The target was an ASCH domain-containing protein from Lyngbya.

Target sequence: MVALSFSVFKQKLLSGEKTQTVRTPRKSPIKVGCKLQIYWKQRSPTQSQKLFDAECTKIQSILIDSQQRVYLDNTILSAEEVEHFSQLDGFDNSEDFFDYLGEFEGVVIHWKRLAELRK

Starting antibody Fv, with heavy (HC) and light (LC) chains each numbered sequentially: VH: EVKLVESGGGLVQPGGSLTLSCATSGFTFSRNRMYWVRQTPEKRLEWVAYITDDGDSKYYSDAVKGRFTISRDNAKNTLFLQMSRLKSEDTAVYYCARLGYSMRAYWGQGTSVTVSS VL: DVVMTQTPLSLPVSLGDQASISCRSSQSLLADAGINLLHWYLQKPGQSPKLLIYKASNRASGVPDRFSGSGSGTDFTLKISRVEAEDLGVYFCSQFNYDEPPTFGGGTKLEIK

All structures and outcomes described here were computed, and none was measured in an experiment.

## Variant 1: HC Y101L, LC N97S/Y98L

In the starting design, the first baseline, HC Tyr101 lay against target Asp99 and Tyr100, and LC Asn97 hydrogen-bonded to the target Ser7 backbone. LC Tyr98 touched target Phe9 and Phe91 and hydrogen-bonded to Asp92 and Asp96.

With all three replaced, predicted affinity was essentially unchanged, and the baseline stayed. These hydrogen bonds disappeared, but both leucines packed against the target, and HC Arg98 and Arg104 gained salt bridges to target Asp99, perhaps in compensation.

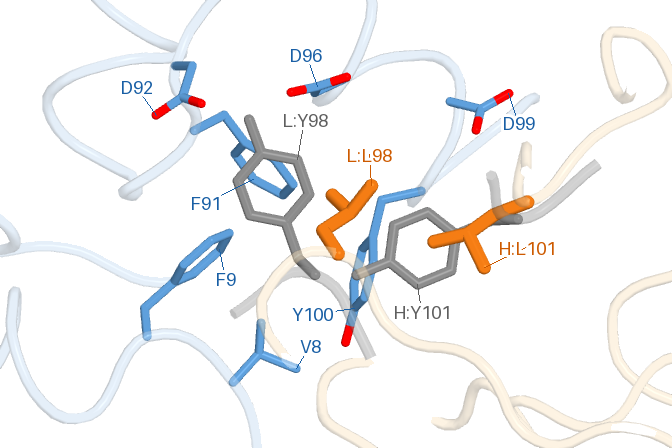
LC Y98L and HC Y101L near target Phe9, Phe91, Asp99 and Tyr100, with old side chains gray, new ones orange and target residues blue. Each close-up shows one of several predicted models, with close polar atoms joined by dashes; only those that persist from model to model count as bonds in the text.

## Variant 2: HC R31W/N32D/G100D

HC Arg31 formed salt bridges with target Glu83 and Glu95, while HC Asn32 and Gly100 only grazed target Glu95 and Asp99, respectively.

Computed binding went down sharply. No reliable pose emerged, but removing a positive charge and adding two negative ones beside an acidic surface plausibly caused repulsion.

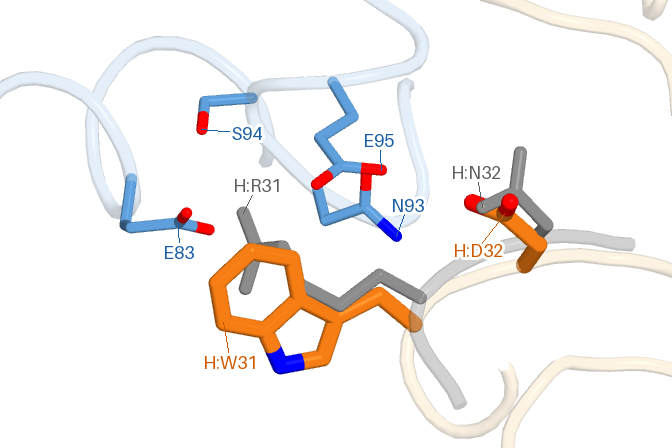
HC R31W/N32D laid onto the baseline pose, near target Glu83, Asn93, Ser94 and Glu95.

## Variant 3: LC I35L/D99V/E100F

LC Ile35 rested on target Tyr100 and Leu101, LC Asp99 touched target Phe9, and LC Glu100 paired with target Lys41.

The variant was a poorer predicted binder. LC Leu35 kept the same partners, but Val99 hardly reached the target and Phe100 had no lasting contact. The lost salt bridge and neighboring hydrogen bonds may have contributed.

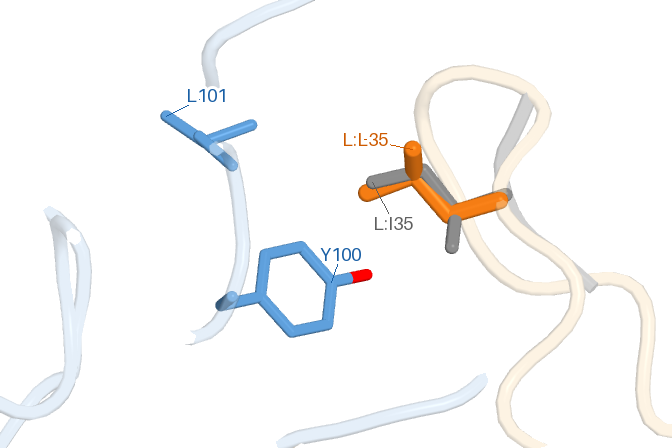
LC I35L beside target Tyr100 and Leu101.

## Variant 4: LC K55L/N97H

LC Lys55 hydrogen-bonded to the backbone of target Asp99 and Tyr100, and LC Asn97 to that of target Ser7.

Predicted affinity decreased. LC His97 kept its hydrogen bond and added packing on target Val8 and Trp40, whereas LC Leu55 merely leaned on target Tyr100. Leucine cannot donate side-chain hydrogen bonds, making it the likelier cause.

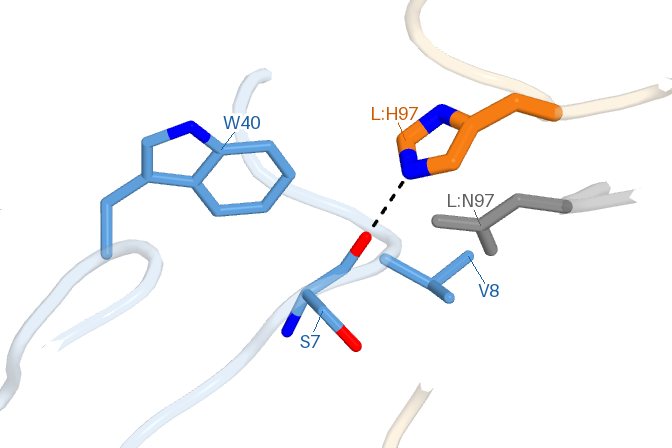
LC N97H with target Ser7, Val8 and Trp40.

## Variant 5: LC Y98L/E100D

LC Tyr98 spanned target Phe9, Phe91, Asp92 and Asp96, and LC Glu100 made the salt bridge to target Lys41.

Computed binding held about level, leaving the baseline in place. LC Leu98 only brushed the target, and the shorter Asp100 made no consistent contact. The contacts did not explain why such losses cost so little.

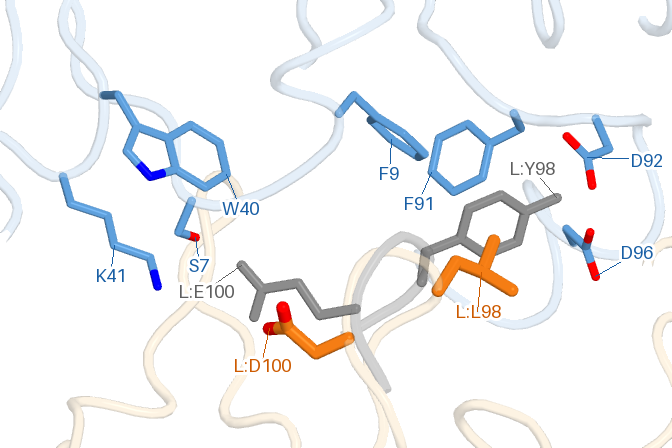
LC Y98L/E100D near target Phe9, Lys41, Phe91, Asp92 and Asp96.

## Variant 6: HC N32S/M103E, LC G34D

HC Asn32 skimmed target Glu95, while HC Met103 and LC Gly34 had no persistent target contacts.

Predicted affinity increased, and this variant became the baseline. LC Asp34 packed against target Thr24 and hydrogen-bonded to it, while neither new HC residue engaged the target. A polar side chain where glycine had none was a plausible gain, although it was not tested alone.

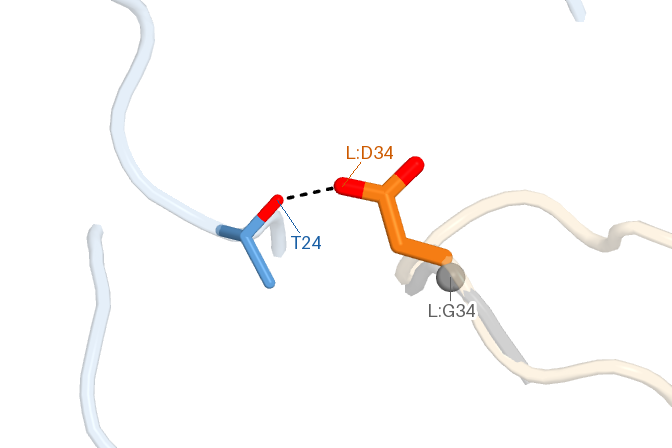
LC G34D beside target Thr24.

## Variant 7: HC T52N

HC Thr52 packed against target Asp92.

Asparagine left predicted affinity much the same and was not retained. It scarcely met target Asp92, suggesting that this contact contributed little.

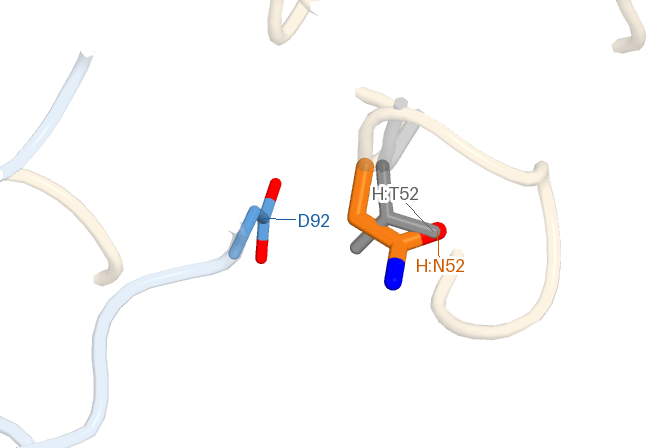
HC T52N beside target Asp92.

## Variant 8: LC K55M

This replacement addressed LC Lys55 alone, with its hydrogen bonds to the backbone of target Asp99 and Tyr100.

Computed binding went down. Methionine packed on target Tyr100 but made neither hydrogen bond, and LC Ile35 lost touch with target Leu101. Methionine resembles lysine in shape but lacks its charged amino group, which probably suited the backbone carbonyls at the end of this target helix.

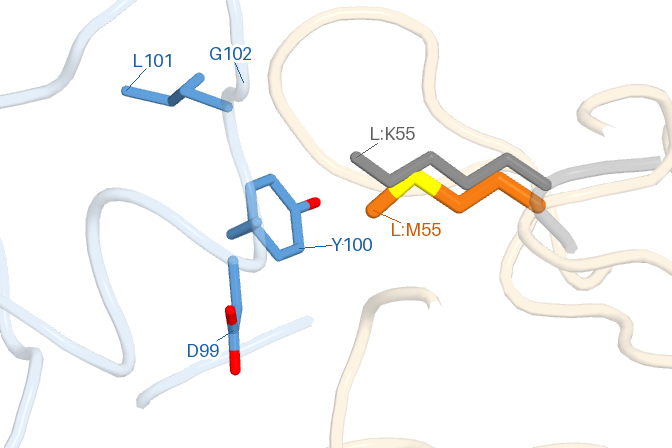
LC K55M near target Asp99, Tyr100, Leu101 and Gly102.

## Variant 9: HC Y101V, LC D99V

HC Tyr101 sat against target Asp99 and Tyr100, and LC Asp99 against target Phe9.

Predicted affinity was much lower. Both valines kept these partners, although LC Asn97 and Tyr98 lost hydrogen bonds to target Ser7 and Asp96, respectively. The contacts hardly accounted for so large a drop. LC D99V had also appeared in variant 3, making it suspect without proving it responsible.

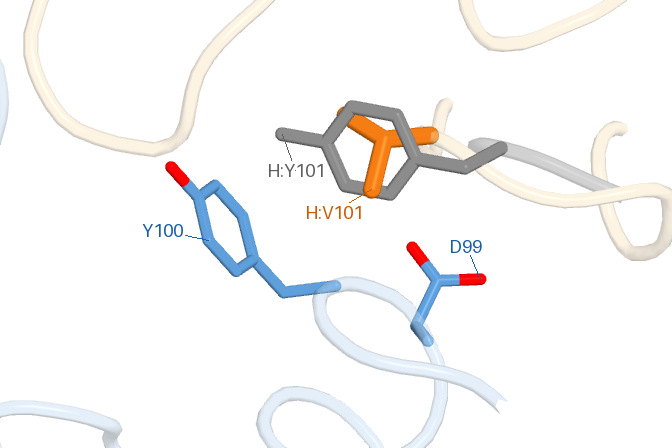
HC Y101V against target Asp99 and Tyr100.

## Variant 10: LC D32W

LC Asp32, in CDR-L1, nestled against target Phe6, Ser7 and Arg23, hydrogen-bonding to the latter two.

Tryptophan gave a poorer predicted binder. It touched more of the target, including Phe9, Val22, Phe91, Tyr100 and Leu101, but abandoned Ser7. Hydrophobic bulk apparently could not substitute for well-placed polar bonds.

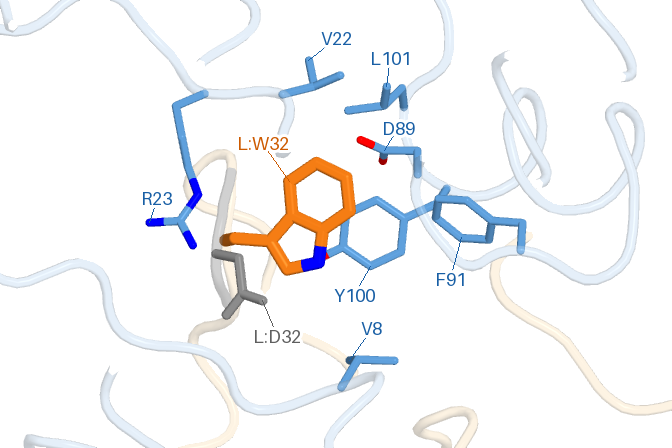
LC D32W among target Val22, Arg23, Phe91, Tyr100 and Leu101.

## Variant 11: HC D53S

HC Asp53, in CDR-H2, hydrogen-bonded to target Asp92 and Asn93, with its negative charge close to that of Asp92.

Computed binding went up, and the serine was carried into the baseline. It made no stable target contact, though LC Asp32 and Tyr98 gained some packing. Relief of charge repulsion probably outweighed the lost hydrogen bonds.

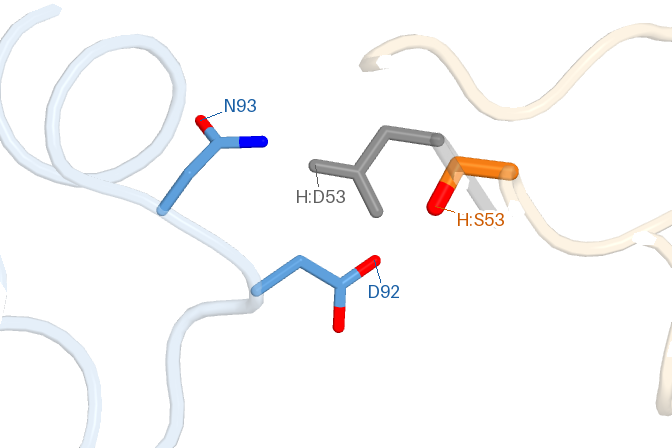
HC D53S near target Asp92 and Asn93.

## Variant 12: HC R104T, LC Q27E

HC Arg104 formed a salt bridge with target Asp99, and LC Gln27 hydrogen-bonded to target Lys41 and Gln47.

Predicted affinity showed no clear change, and neither replacement was kept. HC Thr104 hydrogen-bonded to target Asp99, perhaps standing in for the salt bridge. LC Glu27 held target Gln47 but did not pair with Lys41, despite their opposite charges.

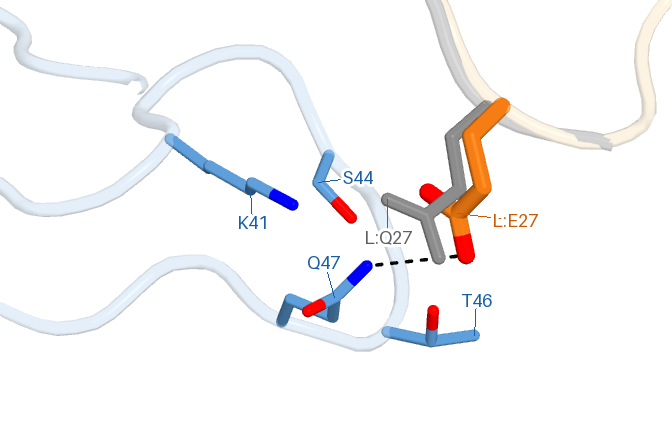
LC Q27E near target Lys41 and Gln47.

## Variant 13: HC Y101P, LC E100D

HC Tyr101, in CDR-H3, still packed on target Asp99 and Tyr100, and LC Glu100 still paired with target Lys41.

This was a better predicted binder and became the baseline. HC Pro101 kept the packing, LC Asp100 only just reached target Lys41, and LC Asp32 gained hydrogen bonds to target Ser7. HC Arg33 lost its salt bridge to target Asp92. Proline may have stiffened the loop in a useful shape, but the two replacements were not separated.

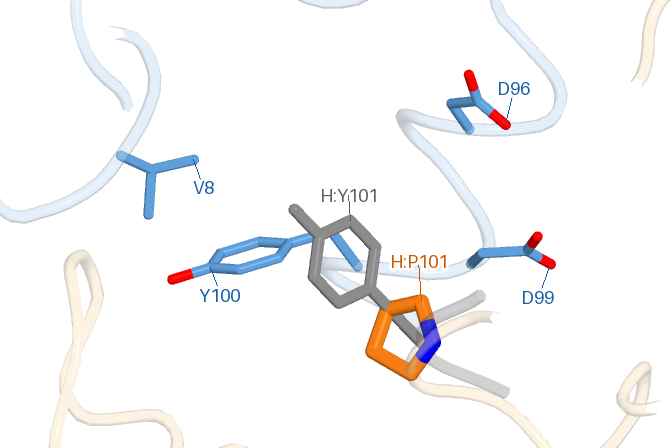
HC Y101P near target Asp96, Asp99 and Tyr100.

## Variant 14: LC L37D/D100F

LC Leu37 lay against target Tyr100, and LC Asp100 was at the fringe of target Lys41.

Predicted affinity decreased. LC Asp37 hydrogen-bonded to target Tyr100 and LC Phe100 packed on target Trp40 and Lys41, but LC Asp32 lost backbone hydrogen bonds and HC Arg98 lost a salt bridge to target Asp96. Placing a charge against the tyrosine ring may also have been costly.

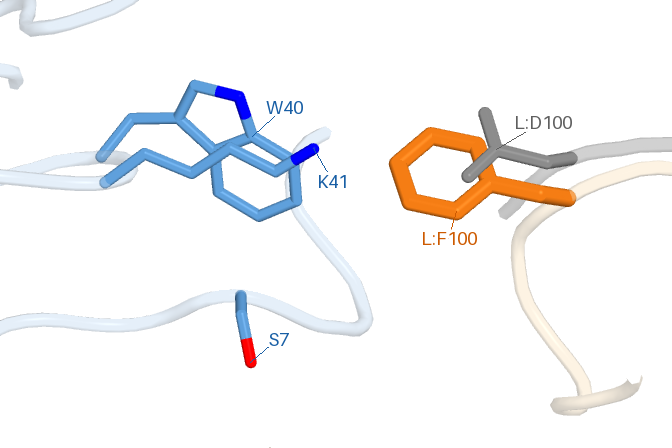
LC D100F beside target Trp40 and Lys41.

## Variant 15: LC D32S

LC Asp32 now had a salt bridge to target Arg23, hydrogen bonds to Ser7 and Tyr100, and packing on Phe6 and Val8.

With serine, computed binding went down. Hydrogen bonds to target Arg23 and Tyr100 were present, but the salt bridge and the Ser7 bonds were gone. A small polar group evidently was not enough without the carboxylate.

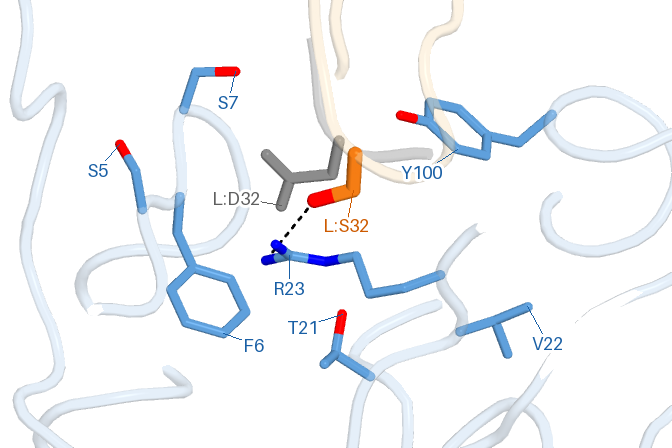
LC D32S near target Phe6, Ser7, Arg23 and Tyr100.

## Variant 16: HC R31L, LC D32M

HC Arg31 bridged target Glu83 and Glu95, while LC Asp32 linked target Ser7 and Arg23.

Predicted affinity was lower. HC Leu31 packed on target Glu95 without either salt bridge, and LC Met32 exchanged Ser7 and Arg23 for hydrophobic neighbors such as target Phe9 and Phe91. Either loss of charge pairing could have been responsible.

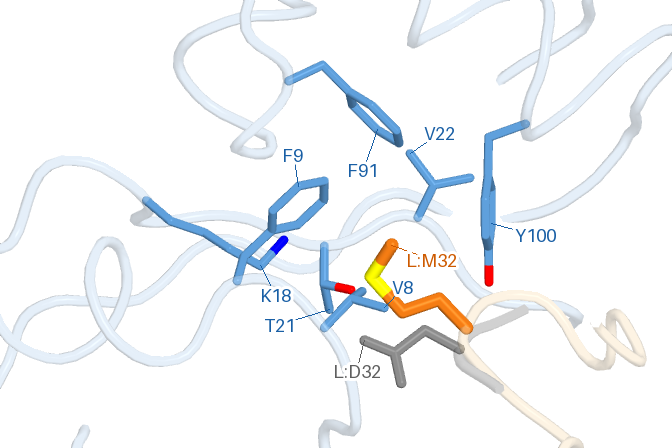
LC D32M among target Val8, Phe9, Phe91 and Tyr100.

## Variant 17: HC T28R

HC Thr28 packed on target Glu95 and hydrogen-bonded to it.

Computed binding was about the same, so the baseline stood. The arginine formed a salt bridge with target Glu95, but HC Arg31 and Arg104 already paired with that residue, perhaps leaving little to gain.

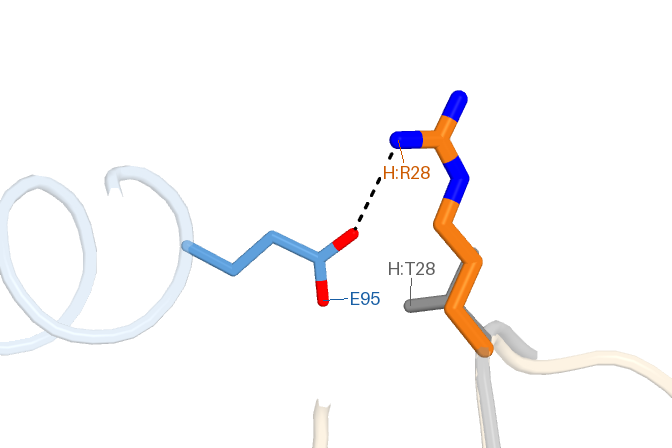
HC T28R beside target Glu95.

## What the predictions favored

The best design was variant 13, which carried HC N32S/D53S/Y101P/M103E and LC G34D/E100D. Its predicted affinity was much higher than that of the starting design, and its interface was modelled with confidence.

Final sequence: VH: EVKLVESGGGLVQPGGSLTLSCATSGFTFSRSRMYWVRQTPEKRLEWVAYITSDGDSKYYSDAVKGRFTISRDNAKNTLFLQMSRLKSEDTAVYYCARLGPSERAYWGQGTSVTVSS VL: DVVMTQTPLSLPVSLGDQASISCRSSQSLLADADINLLHWYLQKPGQSPKLLIYKASNRASGVPDRFSGSGSGTDFTLKISRVEAEDLGVYFCSQFNYDDPPTFGGGTKLEIK

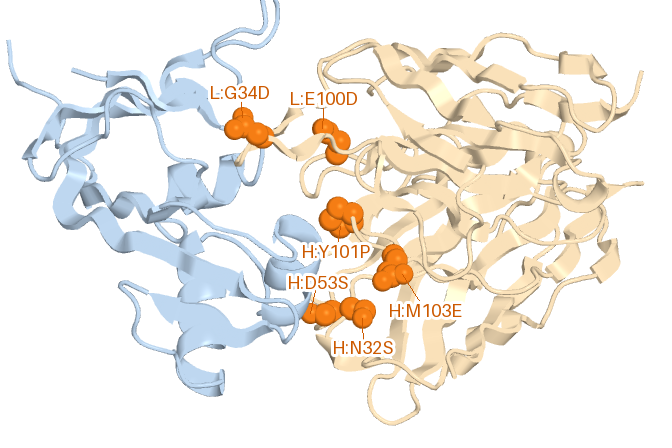
The whole final complex, with the target pale blue, the binder pale orange and side chains that differ from the start as orange spheres.

The predictions favored an HC that met the target's acidic surface with positive or neutral side chains. HC Arg31, Arg98 and Arg104 together paired with target Glu83, Glu95, Asp96 and Asp99, although a further arginine at HC 28 added nothing clear. Neutral serine was preferred to aspartate at HC 53, near target Asp92, and proline at HC 101 fitted against target Asp99 and Tyr100.

On the LC, the clearest preferences were aspartate at 32, for target Ser7 and Arg23, and lysine at 55, for the backbone of target Asp99 and Tyr100. LC Asp34 added a hydrogen bond to target Thr24. LC Ile35, Leu37 and Tyr98 supplied packing around target Tyr100, although leucine was tolerated at 98 in combined variants.

The predictions argued against acidic residues close to the target's carboxylates, and against trading the charged LC anchors for hydrophobic contact. Valine at LC 99 and phenylalanine at LC 100 appeared only in poorer predicted binders, though never alone. Matching charges and hydrogen-bond partners counted for more than simply touching more of the target.